# Side-chain edits in a minibinder against a Mesomycoplasma YhcH/YjgK/YiaL family protein

Target, the YhcH/YjgK/YiaL family protein: MIFDKLENLHKYKSINKHLPELINFLETTNLSELPLGKVEINGNNLFALNIDALSFDDENAMYEYHKQYADLHIQLEPKEHYFFDFKENLKNVISEFDSEKDVAFYKKDSIRNIVRPRVGEFVFFFPGEAHLPKFTHEQKNIRKLIFKLKVEN

Starting minibinder, 94 residues: NKEKKEIIKKAKKLKKKIKKLAKKDPKEALKVLKEVVKIISKLSEKDAAKELHDFQWDVKDEFKKAGNYTKEIREAIKKIFEIVRILEASLEMN

In silico complex, binder last:
């Protein structure tokens, strides 16, 4: 996983073939003007989810991971916390991997790694990296952007 | 749309019943909670995810206030959140 300032995102261009296009999108687009929902940047290869995300707390939050897409998370408010760990440390499955949804869910069995991004920072997860997003104690919803970057073989 | 309004109206009545029962008869309140989940699950994925998410916040608060936030109630609420996450995952890929 990568946690850094958005101003440094250009340093990571080589980690995914769609990242140069995402960087150009971020430089040329007023994110506050994006419509809610799914926004295609390059079809299914690169898209945004502009959402008022349902939030979760200690009792109900879940780990997830993806195989087909990498995730770049930008919260539009500094309320969201992210747990992460190696998938091997997550022992209790809630939902097995579903290739149509590109997701598996695991119980919150680990709390050892946490990041708390501010506005102007990002969190990036490679495919197969287990992460627990949308975590807060403060409110039912969190305004955020999630960019999905297709992994090419 | 008329079907959506009827489901929400029925769920709202049952939510009020849970508030009344949470202290006096938490076992009956749990039965009503399960019925509300069943009713809300008839909505579209988007509407069900939002209604179930809001419902579980309200219900958790009611059982905590009543002093009856037992293991059985906690497990029922966790099941609601599992449903919500699965619905969200489906919506995000569509």

The target site combined strands and loops, with hydrophobic residues (Leu54, Phe56, Met62, Phe105) among acidic ones (Asp57, Glu59, Glu64) and lysines (Lys101, Lys134, Lys140). The starting binder met it mainly through two helices. Helix 3 presented His53, Trp57 and Lys60, while helix 4 presented a longer face running from Phe81 to Met93.

All structures and binding changes described here were computed by structure prediction, and none was measured. Each mutant was compared with the parent sequence, meaning the best design at that point.

## K60E

K60E seemed to leave predicted affinity intact. Binder Lys60, on helix 3, had formed salt bridges with target Asp57 and Glu59, whereas glutamate made no lasting contact. That a charge reversal was tolerated suggested these bridges contributed little overall. The parent sequence was retained.

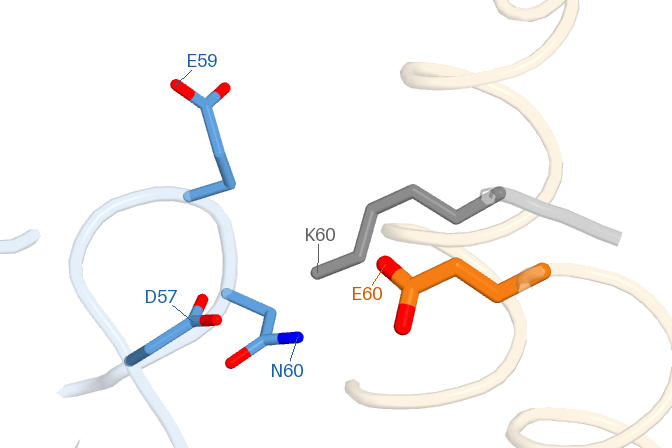
K60E beside target Asp57, Glu59 and Asn60, with the old side chain in gray, the new one in orange and target residues in blue. These views use one predicted model apiece and draw its polar contacts as dashes; the text counts only contacts that most of the models share.

## K78Y

K78Y was predicted to render the binder about as potent at binding as the parent sequence. Lys78, on binder helix 4, had only grazed target Glu59, while the aromatic tyrosine lay against target Asn60, Met62 and Ile94. The added packing brought no evident benefit, and the edit was not kept.

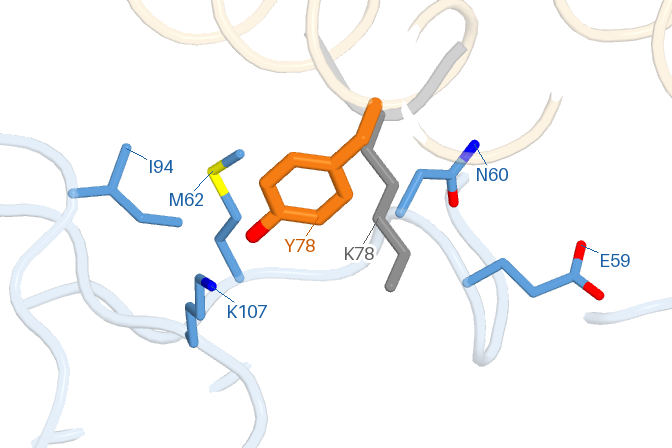
K78Y with target Glu59, Asn60, Met62, Ile94 and Lys107.

## H53L/W57Q/R85N/N94D

The affinity prediction for H53L/W57Q/R85N/N94D was a decline from the parent sequence. The mutant could not be placed reliably on the target. Previously, binder His53 had hydrogen-bonded to the target Ser55 backbone, binder Trp57 had rested on target Lys140, and binder Arg85 had paired with target Glu64. These losses probably mattered more than the edit at the binder's peripheral Asn94, but their effects could not be separated. None was kept.

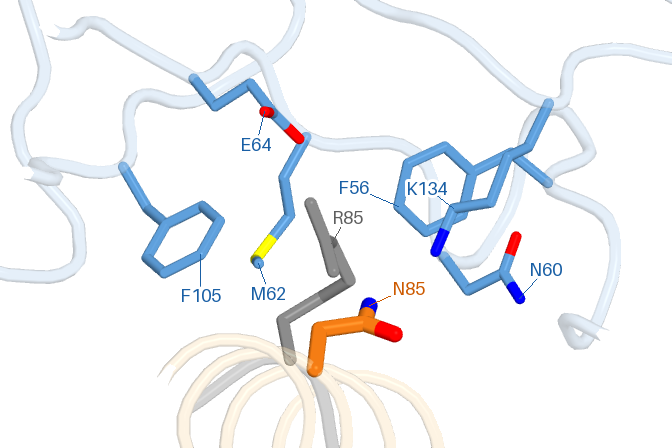
R85N with target Phe56, Met62, Glu64, Phe105 and Lys134.

## W57F/F81L/R85N/E92Y

W57F/F81L/R85N/E92Y was of interest because it impaired modelled binding. No dependable binding mode emerged. In the parent sequence, binder Phe81 and Arg85 had both covered target Phe56, and binder Glu92 had paired with target Lys134. Shrinking three interface side chains and removing two salt bridges plausibly undermined the fit, and the mutant was dropped.

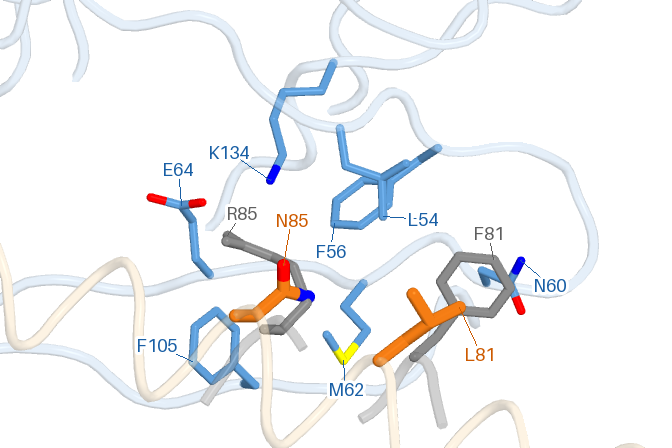
R85N and F81L with target Phe56, Asn60, Met62, Glu64 and Phe105.

## S44D/A49V/K78R/M93F

The model suggested that S44D/A49V/K78R/M93F left affinity higher than before. Binder Phe93, on helix 4, kept methionine's contacts with target Tyr69 and Lys101 but lost target Asp102. In the binder, position 44 stayed off the interface, Val49 still only brushed target Leu54, and Arg78 sat near the like-charged target Lys107.

Elsewhere, binder His53 and Trp57 gained hydrogen bonds to the backbones of target Lys140 and Ser55, respectively. Better seating of helix 3 may have explained the gain, though no single edit could be credited. All four entered the parent sequence.

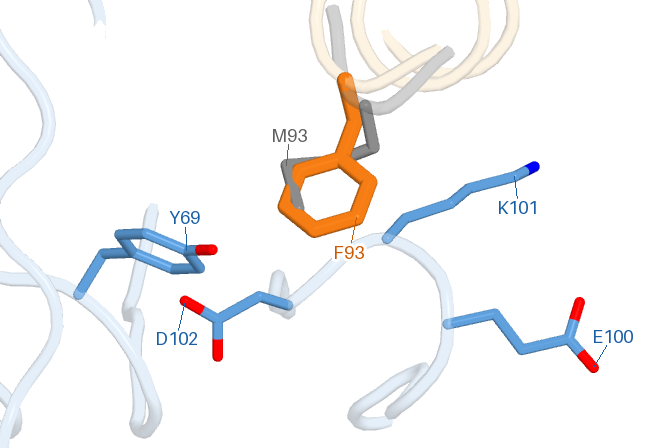
M93F with target Tyr69, Glu100, Lys101 and Asp102.

## V49T/I77V/F81W/E88G

Edited by V49T/I77V/F81W/E88G, the binder was expected to bind far less strongly. On binder helix 4, glycine abolished Glu88's salt bridge with target Lys134, along with its packing and backbone hydrogen bond at target Leu54. Binder Trp81 added a contact with target Met62, while binder positions 49 and 77 were marginal to the interface. Glycine, which also destabilizes helices, was a plausible but unisolated cause. The parent sequence stood.

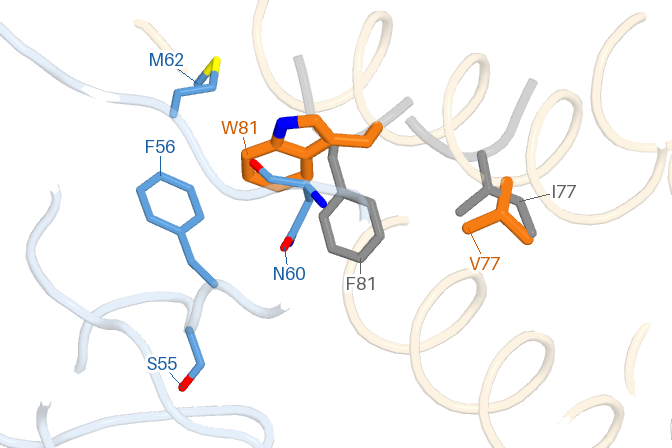
F81W and I77V with target Ser55, Phe56, Asn60 and Met62.

## S41K/W57K/S90G/E92L

S41K/W57K/S90G/E92L appeared to diminish predicted affinity sharply. Binder Trp57 had spanned target Ser55, Phe56, Asp57 and Lys140, and lysine held none of them. Binder Leu92 exchanged the salt bridge to target Lys134 for packing against target Leu49 and Ile51. Binder Gly90 scarcely reached target Lys101, and binder position 41 remained out of contact. The binder also shifted on the site, perhaps for want of its aromatic anchor. The edits were discarded.

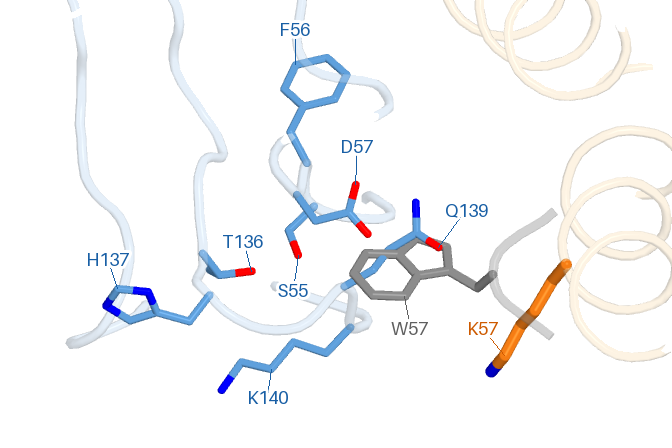
W57K with target Ser55, Phe56, Asp57 and Lys140.

## I86L

I86L was predicted to make the binder less potent at binding than the parent sequence. Ile86, on binder helix 4, had touched target Ser95 and Phe105, but leucine reached only Phe105. The backbone hydrogen bonds recently gained by binder His53 and Trp57 also disappeared, suggesting that side-chain branching here affected how both helices sat. Isoleucine was retained.

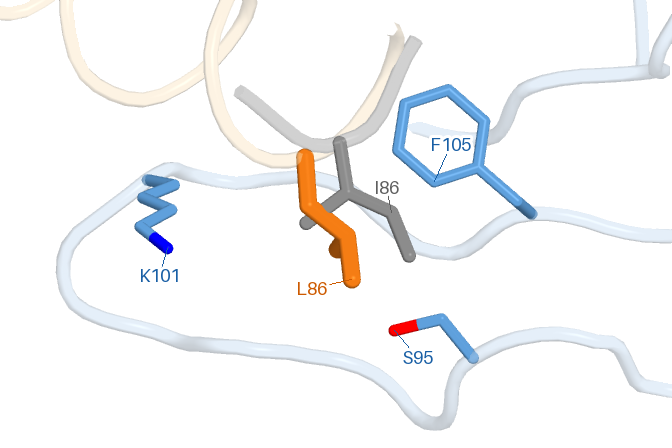
I86L with target Ser95, Lys101 and Phe105.

## H53Q/R78E/S90N/F93Y

For H53Q/R78E/S90N/F93Y, computed affinity showed a steep decline from the parent sequence. The mutant's placement was too uncertain to assign contacts. The edits had replaced binder His53, which engaged target Leu54, Ser55 and Lys140, and binder Ser90 and Phe93, which both met target Lys101. Disturbance at either end of the interface could have been responsible, as could the charge reversal at binder position 78. Nothing was carried forward.

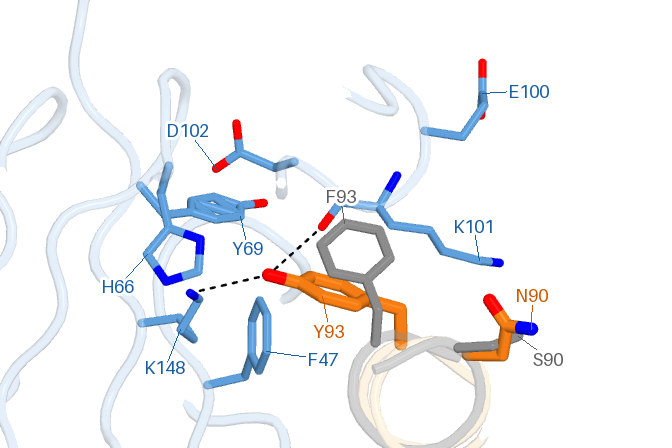
F93Y and S90N with target Tyr69, Glu100, Lys101 and Asp102.

## E82Q

E82Q merited attention because it weakened predicted binding. On binder helix 4, glutamine lay against target Met62 and Ile94 just as glutamate had, so local contacts did not explain the result. Farther away, binder Trp57 lost its packing with target Ser55 and Phe56, possibly an indirect effect of removing the charge. Glutamate stayed.

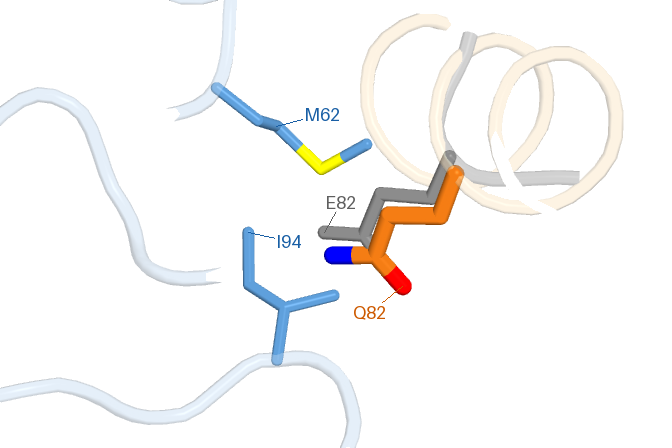
E82Q with target Met62 and Ile94.

## W57N/A89M/S90D/F93W

The model indicated that W57N/A89M/S90D/F93W left affinity much lower than before. No reliable complex was obtained. Asparagine probably could not replace the broad ring of binder Trp57, and larger residues may have fitted poorly where binder Ala89 had met target Phe105 and binder Ser90 and Phe93 had met target Lys101. The mutant was set aside.

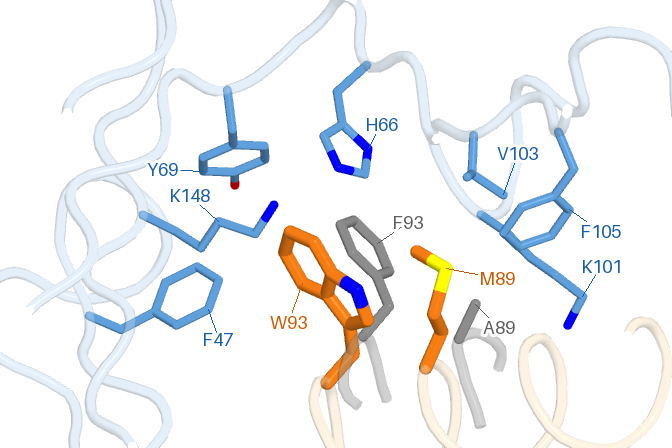
F93W and A89M with target Tyr69, Lys101, Val103 and Phe105.

## E88D

With E88D, the binder was expected to bind more strongly. Asp88, on binder helix 4, preserved the packing with target Leu54 and the salt bridge with target Lys134, although the hydrogen bond to the Leu54 backbone was lost. Being one methylene shorter, aspartate may have held the same charge pair with less flexibility, but the contacts alone did not account for the gain. This mutant became the parent sequence.

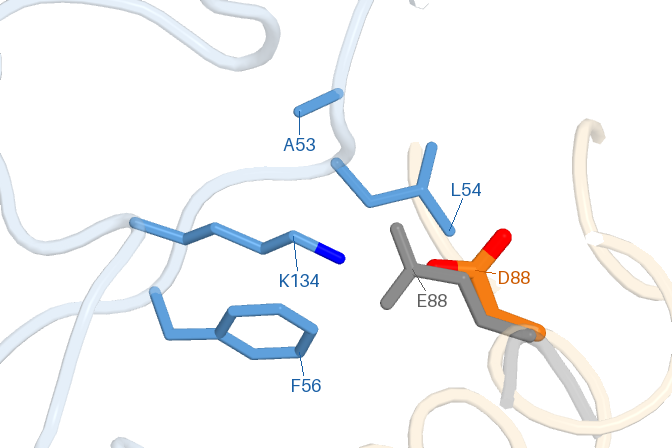
E88D with target Ala53, Leu54, Phe56 and Lys134.

## V49P

V49P seemed to reduce predicted affinity greatly. Binder Val49 had made only glancing contact with target Leu54, yet the mutant had no well-defined position on the target. Proline lacks a backbone amide hydrogen and may have distorted helix 3 about one turn before binder His53. Valine was kept.

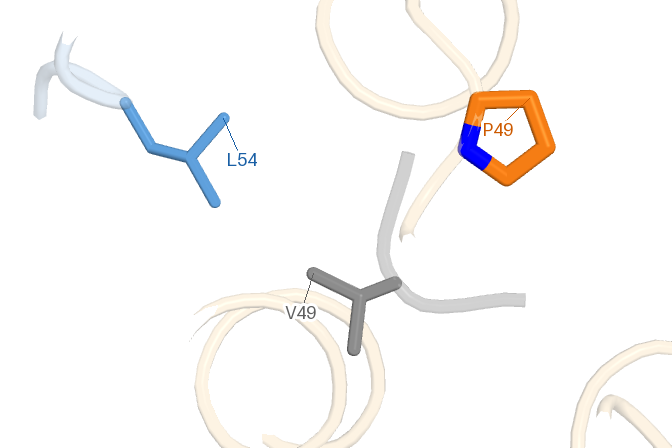
V49P near target Leu54, with the mutant laid onto the pose of the parent sequence.

## E92F

E92F rendered the modelled binder less potent at binding than the parent sequence. On binder helix 4, phenylalanine kept the contact with target Ile51 and added target Leu49, but gave up the salt bridge with target Lys134. The charge pair was apparently worth more than extra hydrophobic packing, consistent with the earlier mutant containing E92L. The edit was not adopted.

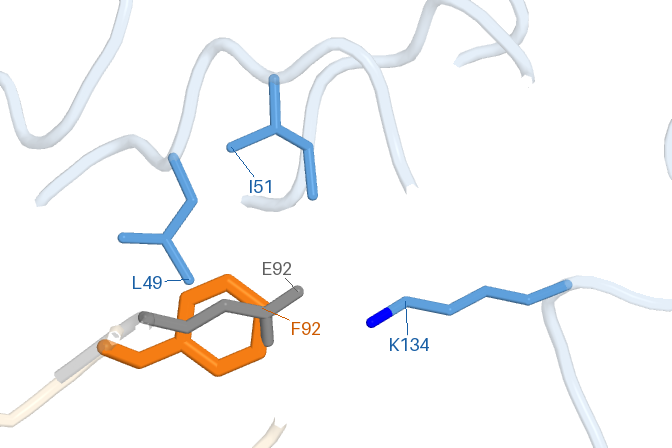
E92F with target Leu49, Ile51 and Lys134.

## H53Y/I77L/R78D/F93V

The affinity prediction for H53Y/I77L/R78D/F93V was a large decline from the parent sequence. Binder Tyr53 kept histidine's contacts and added more, but neighbouring Trp57 lost its hydrogen bond to the target Ser55 backbone. On binder helix 4, Leu77 made no stable contact, Asp78 drew away from target Glu59, and Val93 lost the packing on target Lys148 that phenylalanine had made in this parent sequence. Crowding on helix 3 or thinner coverage by helix 4 could have contributed. The edits were dropped.

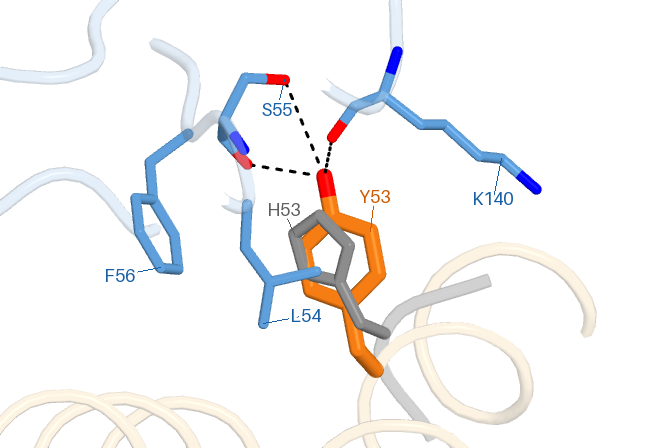
H53Y with target Leu54, Ser55, Phe56 and Lys140.

## H53S/K64R/R74E/S90D

H53S/K64R/R74E/S90D was notable because it severely impaired predicted binding. The mutant's contacts could not be assigned with confidence. Serine was probably too short to link the target Ser55 and Lys140 backbones as binder His53 had, and R74E put an acid where binder Arg74 had paired with target Glu59. Neither effect was isolated from the other edits, and the parent sequence was unchanged.

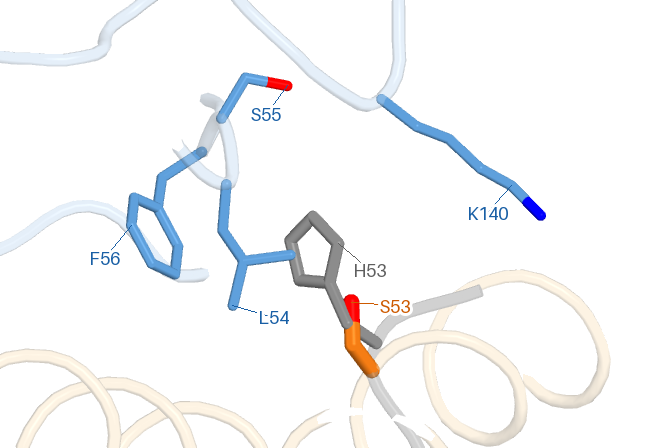
H53S with target Leu54, Ser55, Phe56 and Lys140.

## Q56A

The model suggested that Q56A left affinity far higher than before. Neither residue at this position on binder helix 3 made a persistent target contact, so the effect appeared indirect. Binder His53 moved its packing from target Ser55 and Phe56 to target Lys140, binder Lys60 settled against target Asp57, and binder Lys64 gained a salt bridge with target Glu59. Alanine favors helical structure and may have steadied this segment. The edit joined the parent sequence.

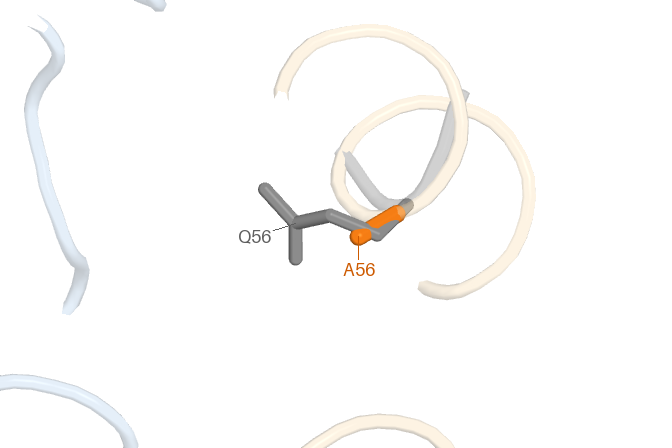
Q56A, with no target residue close enough to be drawn.

## H53E

Carrying H53E, the binder was expected to bind much less strongly. Binder Glu53 still touched target Leu54 but lost histidine's hydrogen bonds to the target Ser55 and Lys140 backbones, and binder Trp57 also lost its hold on target Ser55. Unlike histidine, a carboxylate cannot donate hydrogen bonds, which may explain why helix 3 loosened. Histidine was retained.

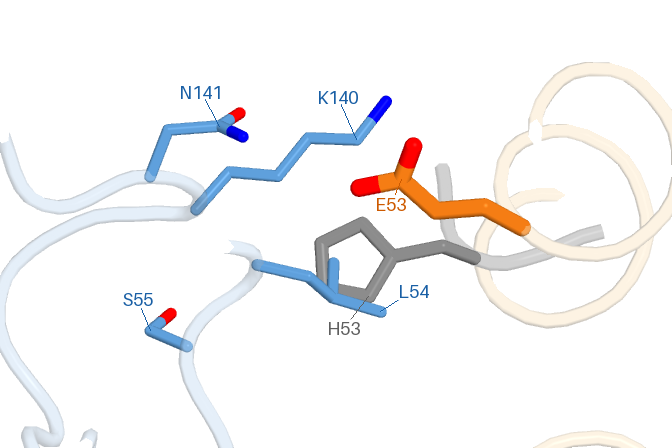
H53E with target Leu54, Ser55, Lys140 and Asn141.

## The resulting design and the target's preferences

The best design combined S44D/A49V/K78R/M93F with E88D and Q56A. Its interface was modelled with confidence, and its predicted binding was far better than that of the starting design.

Final sequence: NKEKKEIIKKAKKLKKKIKKLAKKDPKEALKVLKEVVKIISKLDEKDAVKELHDFAWDVKDEFKKAGNYTKEIREAIRKIFEIVRILDASLEFN

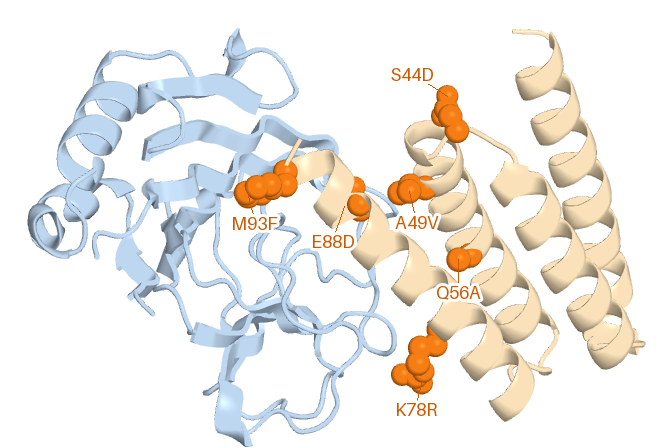
The whole final complex, with the target in pale blue, the binder in pale orange and side chains that differ from the start as orange spheres.

On binder helix 3, the predictions favored rings that could both pack and hydrogen-bond: His53 to the target Ser55 and Lys140 backbones, and Trp57 to that of Ser55. Every mutant replacing either fared worse, although only His53 was edited alone. Alanine was favored at the noncontacting binder position 56, whereas the charge at position 60 mattered little in the starting design.

On binder helix 4, the favored design covered target Phe56 with Phe81, Val84 and Arg85, the arginine also pairing with target Glu64, and set binder Ser90 and Phe93 against target Lys101. Support for these residues came only from contacts and combined edits. Single edits supported glutamate at binder position 82, β-branched isoleucine at 86, and two acids facing target Lys134, the shorter aspartate at 88 and glutamate at 92.

The predictions argued against proline at binder position 49, replacing the helix 3 rings, and trading a salt bridge to target Lys134 for hydrophobic bulk. They favored preserving these anchors and making small adjustments at or beside them over simply adding contacts.